Reading a minibinder interface on a TfoX N-terminal domain

The target is a TfoX N-terminal domain-containing protein, or possibly just one domain of it. Its site is a largely hydrophobic surface of strands and loops, bordered by lysines and arginines.

Target sequence: MHSDPGLVARVRDHIGRTRGVSEKVMFGGVAFFLDGNIVAGVWHEDLIARLGPAAADALDEPHVRPFDITGRPMTNWVMVDPDGIDTQRQLADWLGRALAFVGTLPAKPLKPRRS

Starting binder, a three-helix design of 69 residues: PPSRKYYLFYAVNLLYALHPEGLEGLSEEEIEEVVEEKLDAVKEFLPQFSREEVAEMMREALREAAKPD

This is the structural model for those sequences.
């Protein structure tokens, strides 16, 4: 597992009461979805948030950096380090921004699969 | 340096954002279609890897995403 279970639990507790939210563990990280659209994730102790166009201004805020492991940042995404999500109010604010953007996107249909 | 699993987590998040539908339940054939369609876009975010390496990373990411929750 490459995601901090305490942070995962805090994120789940905050957004898991929203209708249409799901989560999935992939490669030891955790991703969260709203109506099939990825909205947030956890890797190690960092929050990954999909903010859409608001990401550009958010990158000027403290404790925020691009979602970038190669020198090429993923457009419309940010990472927030632990000092930026230390309090429940801070975490709620980042998650609220991500949910607000992703909530404007059309729901993604899942293709039915039969074994 | 970032682990291979971190690169794969990065790639799968990117693929979820790029793909117009969900990734659950994709067949191997559908996975290859996504790789062919999106390889150039994903390669731009993984410049240190060859196209062949990025294609294989995309297959691994899509196979993981295709699994049920």
């Amino acid at each position: 597992m490459h995601s901090d279970p305490g942070l995962v639990a805090r994120v789940r507790d905050h957004i898991g009461r929203t209708r249409g939210v799901s989560e999935k563990v992939m490669f030891g990280g955790v991703a969260f979805f709203l109506d099939g659209n990825i909205v947030a994730g956890v890797w190690h102790e960092d929050l990954i948030a999909r903010l859409g166009p608001a990401a550009a201004d958010a990158l000027d805020e403290p404790h925020v950096r691009p979602f970038d492991i190669t020198g090429r940042p993923m457009t419309n995404w940010v990472m927030v380090d632990p000092d930026g999500i230390d309090t429940q109010r801070q975490l709620a604010d980042w998650l609220g921004r991500a949910l607000a953007f992703v909530g404007t996107l059309p729901a993604k249909p899942l293709k039915p699969r039969r074994s | 340096p970032p682990s291979r699993k971190y690169y794969l987590f990065y790639a799968v998040n990117l693929l979820y954002a790029l793909h117009p539908e969900g990734l659950e339940g994709l067949s191997e054939e559908e996975i290859e279609e996504v790789v062919e369609e999106k390889l150039d876009a994903v390669k731009e975010f993984l410049p240190q890897f060859s196209r062949e390496e990025v294609a294989e990373m995309m297959r691994e990411a899509l196979r993981e995403a295709a699994k049920p929750d």

The binder's first helix lies across target M26, F27, I38, W43, F67, I69 and W77. Its second helix ends near target T70 and R72, and its first internal loop meets the target's tail, from K108 onward. Every structure and effect described here is computed by a prediction model, and no binding was measured. Each mutant is made from, and compared with, the best design so far, called the incumbent.

G22->P is predicted to improve binding. In the binder loop after helix 1, glycine only grazes target K108 and P109, whereas proline rests against K108. Its ring adds nonpolar surface and restricts the backbone, either of which could explain the gain. This mutant becomes the incumbent.

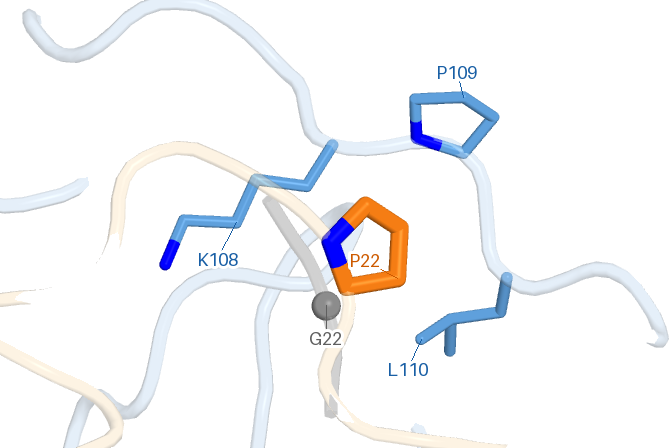
G22->P beside target K108, P109 and L110, with the old side chain in gray, the new one in orange and target residues in blue. Dashes in these pictures mark polar contacts in a single prediction; the discussion ignores those that don't recur across predictions.

For L26->F, the model expects binding to fall. The leucine, in the same binder loop, has no consistent partner on the target, while phenylalanine reaches target R114. That added contact doesn't explain the loss. Leucine stays.

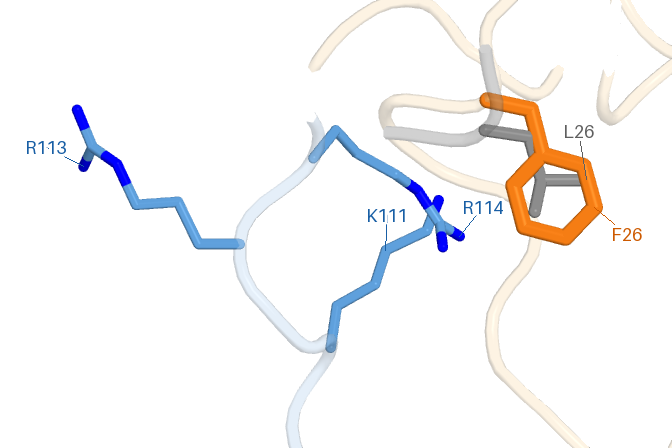
L26->F near target K111, R113 and R114.

Here's my read on D69->N: probably no real difference in predicted affinity. The binder's last residue gives up a salt bridge to target K24 but still lies against it. The charge seems dispensable, and the incumbent stands.

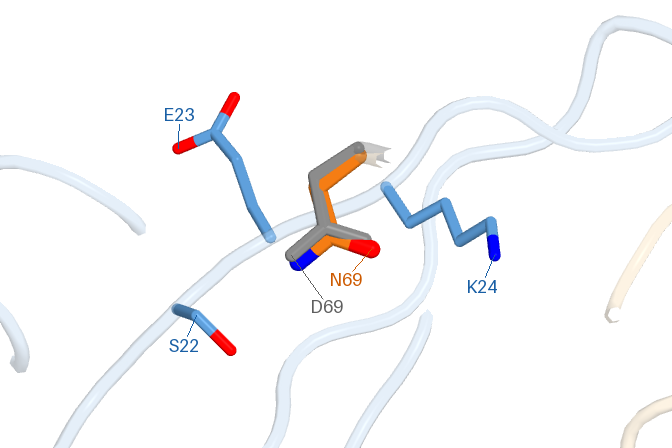
D69->N near target S22, E23 and K24.

Consider E44->N. Relative to the incumbent, predicted affinity is essentially unchanged. This residue in binder helix 2 loses its salt bridge to target R72 but keeps a hydrogen bond to it through the binder backbone, which needs no particular side chain. The mutation is not kept.

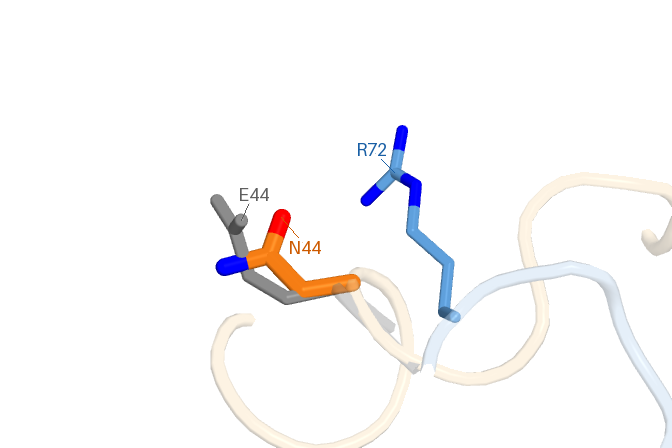
E44->N beside target R72.

K5->Q renders the binder neither more nor less potent at binding, as modelled. Early in helix 1, lysine leans on target F27. Glutamine does too, and also touches and hydrogen-bonds to target H2. A bond at a chain end may be worth little, and lysine stays.

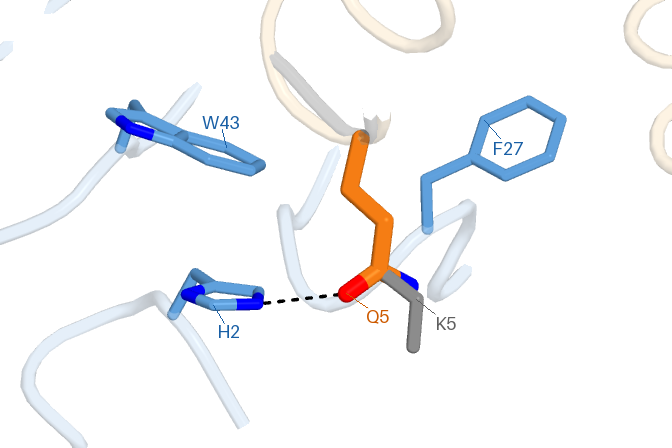
K5->Q with target H2, F27 and W43.

If you make P47->R, predicted binding goes down sharply. The proline, in the loop after binder helix 2, sits against target R72. The model cannot place the mutant reliably, so its contacts are unknown. Putting one arginine beside another while removing proline's backbone constraint is a plausible cause. Proline stays.

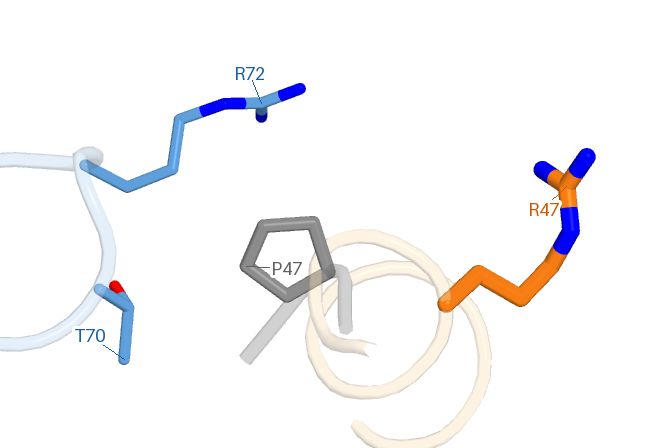
P47->R, laid onto the earlier design's pose, near target T70 and R72.

L46->F is predicted to strengthen binding. In that same binder loop, leucine hardly reaches target T70, but the larger phenylalanine settles against it. Binder Y10 also gains contact with T70, while binder Y6 loses target F67. Fuller burial of the threonine is a likely reason for the gain. This mutant is the new incumbent.

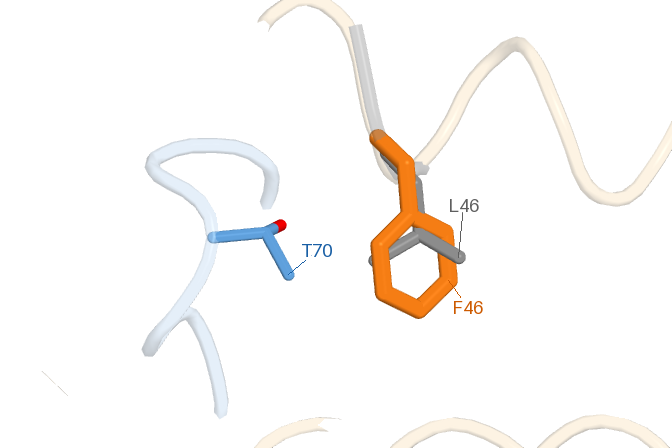
L46->F beside target T70.

For Y10->F, the model expects binding to hold. Without its hydroxyl, this helix 1 residue loses a hydrogen bond to the backbone of target R72. It also trades contact with target T70 for D68, while staying against F67, I69 and M74. The ring appears to matter more than the hydroxyl. Tyrosine is retained.

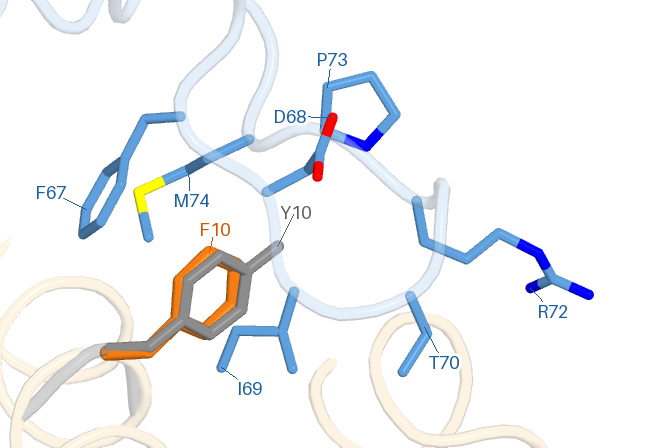
Y10->F among target F67, D68, I69, T70, R72, P73 and M74.

My read on D69->Q is that predicted affinity probably stays much the same. In the current incumbent the binder's terminal aspartate simply touches target K24, and so does glutamine. As with asparagine, removing the charge seems harmless, and the mutation is set aside.

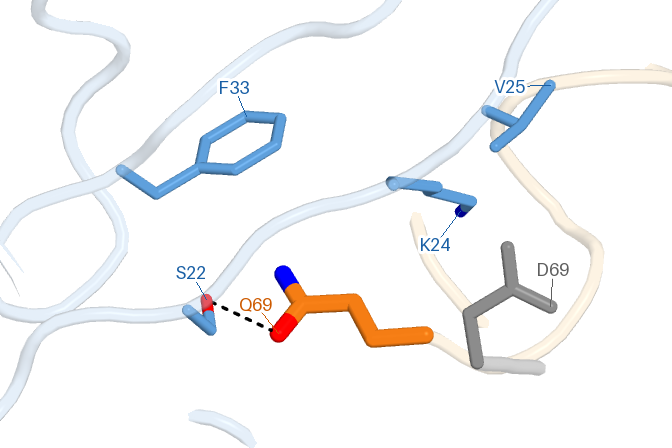
D69->Q near target S22, K24, V25 and F33.

Consider L8->I. Modelled affinity is neither raised nor lowered. Both isomers offer similar nonpolar surface from helix 1 to target F27. Elsewhere, binder Y10 gains hydrogen bonds to the target backbone while binder E24 and E64 lose polar contacts, with no evident net effect. Leucine stays.

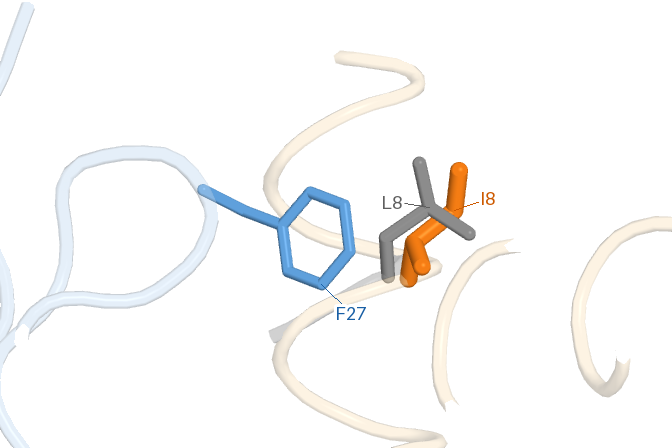
L8->I against target F27.

F9->L leaves the binder about as potent at binding as before, in the prediction. From helix 1, phenylalanine contacts target G29, V30, W43 and I48. Leucine keeps G29 and W43 and swaps the others for M1 and F27, while binder Y6 picks up target H44. A smaller hydrophobe evidently can serve, but the incumbent is unchanged.

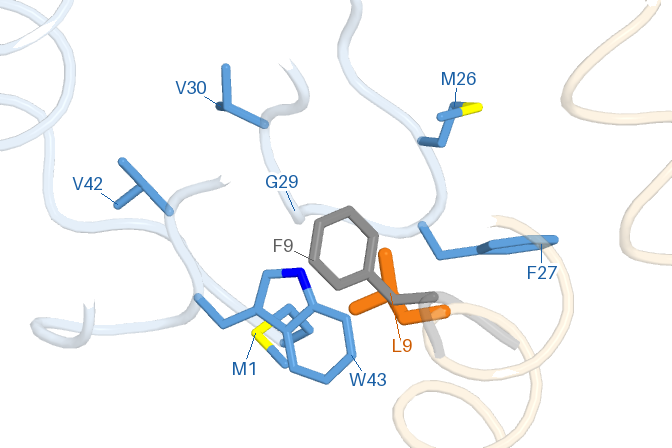
F9->L among target M1, M26, F27, G29, V30, V42 and W43.

If you make F46->Q, predicted binding goes down. Glutamine touches target I69 instead of T70, and binder Y7 and Y10 lose T70 as well, although Y6 and Y10 find other contacts. Since phenylalanine also beats leucine here, a large nonpolar ring seems best at keeping T70 enclosed. Phenylalanine stays.

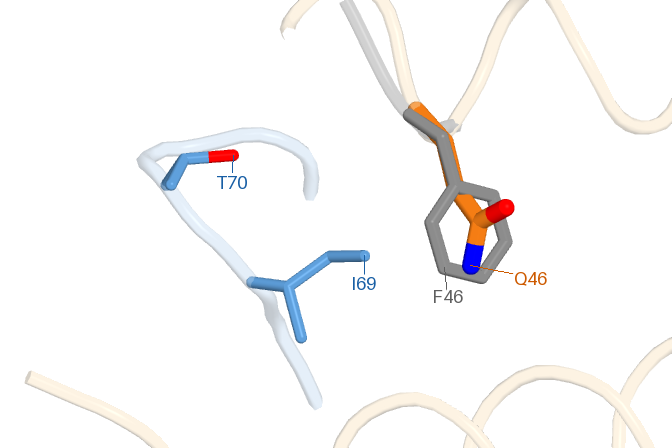
F46->Q near target I69 and T70.

N13->L improves predicted binding. The asparagine in binder helix 1 faces target I38 and W77. Leucine keeps both and reaches target F67, which binder Y6 also regains. Burying an amide without a hydrogen-bond partner is costly, so the likely benefit is a nonpolar side chain in nonpolar surroundings. This mutant becomes the incumbent.

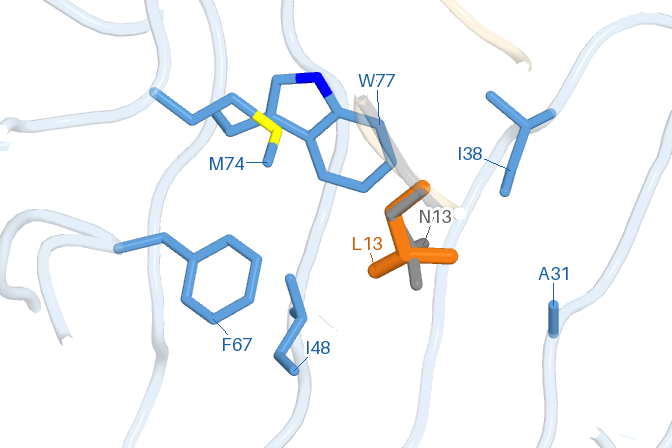
N13->L among target A31, I38, I48, F67, M74 and W77.

For E44->F, the model expects binding to hold steady. Phenylalanine lies against target R72 in place of the salt bridge, and the backbone hydrogen bond survives. Acid, amide and ring all perform alike, suggesting that this side chain matters little. Glutamate is kept.

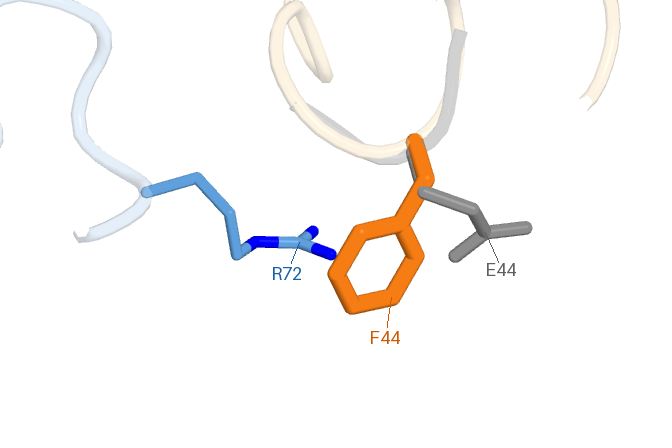
E44->F beside target R72.

As for G25->R, my read is that predicted affinity probably doesn't move. This binder loop position loses its backbone hydrogen bond to target R113 and brings a positive charge close to it. Binder E24 also loses its salt bridge to target K24. The contacts don't explain the tolerance, though a mobile target tail might. Glycine stays.

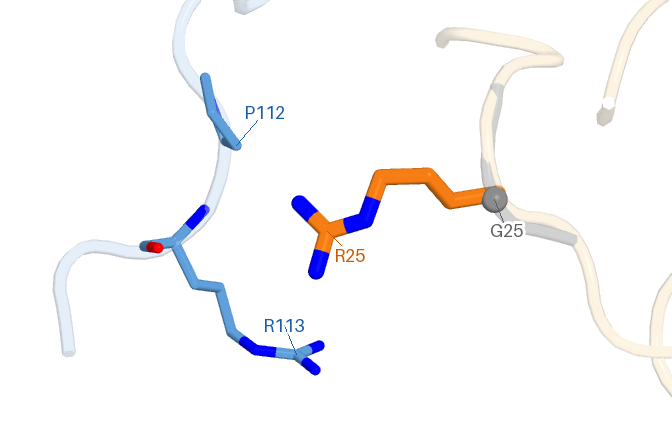
G25->R near target P112 and R113.

Consider Y6->E. Against the incumbent, predicted affinity is lowered. Tyrosine in helix 1 spans target W43, F67 and I69, whereas glutamate retains only W43. Binder P2, K5 and Y10 each lose a contact too, despite some gains at Y10, L13 and Y16. A charged side chain is probably a poor cover for this hydrophobic patch. Tyrosine stays.

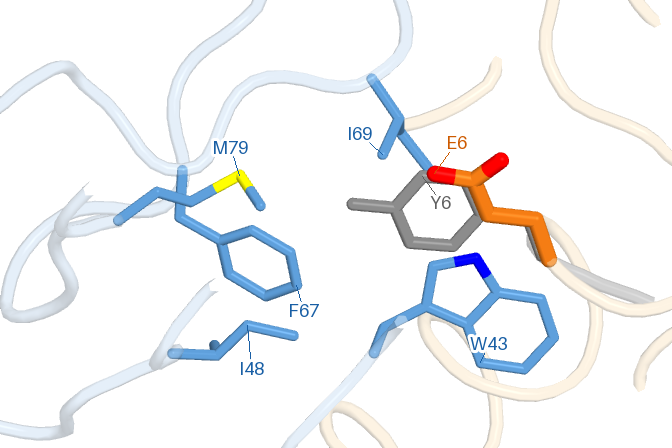
Y6->E among target W43, I48, F67, I69 and M79.

The best design overall carries N13->L/G22->P/L46->F. It is predicted to bind far better than the start, and its interface is modelled with confidence.

Final sequence: PPSRKYYLFYAVLLLYALHPEPLEGLSEEEIEEVVEEKLDAVKEFFPQFSREEVAEMMREALREAAKPD

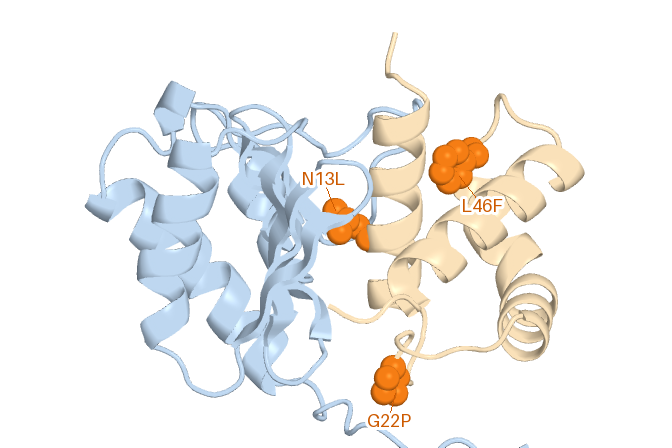
The whole final complex, with the target in pale blue, the binder in pale orange and side chains that differ from the start as orange spheres.

The predictions favor a binder whose first helix presents a continuous hydrophobic face. That means an aromatic residue at binder position 6 over target W43, F67 and I69, and leucine at 13 against target I38, F67 and W77. Position 8 accepts leucine or isoleucine, 9 phenylalanine or leucine, and 10 tyrosine or phenylalanine. Binder Y7, V12, L14, Y16 and F45 also line the interface, though none was varied.

In the binder's loops, the model prefers phenylalanine at 46 against target T70, proline at 22 against target K108 and L110, and proline at 47 beside target R72. The peripheral positions 5, 25, 44 and 69 tolerate the changes tried, and no single salt bridge tested appears essential. The predictions argue against glutamate at 6, a polar side chain at 13 or 46, phenylalanine at 26 and, most strongly, arginine at 47.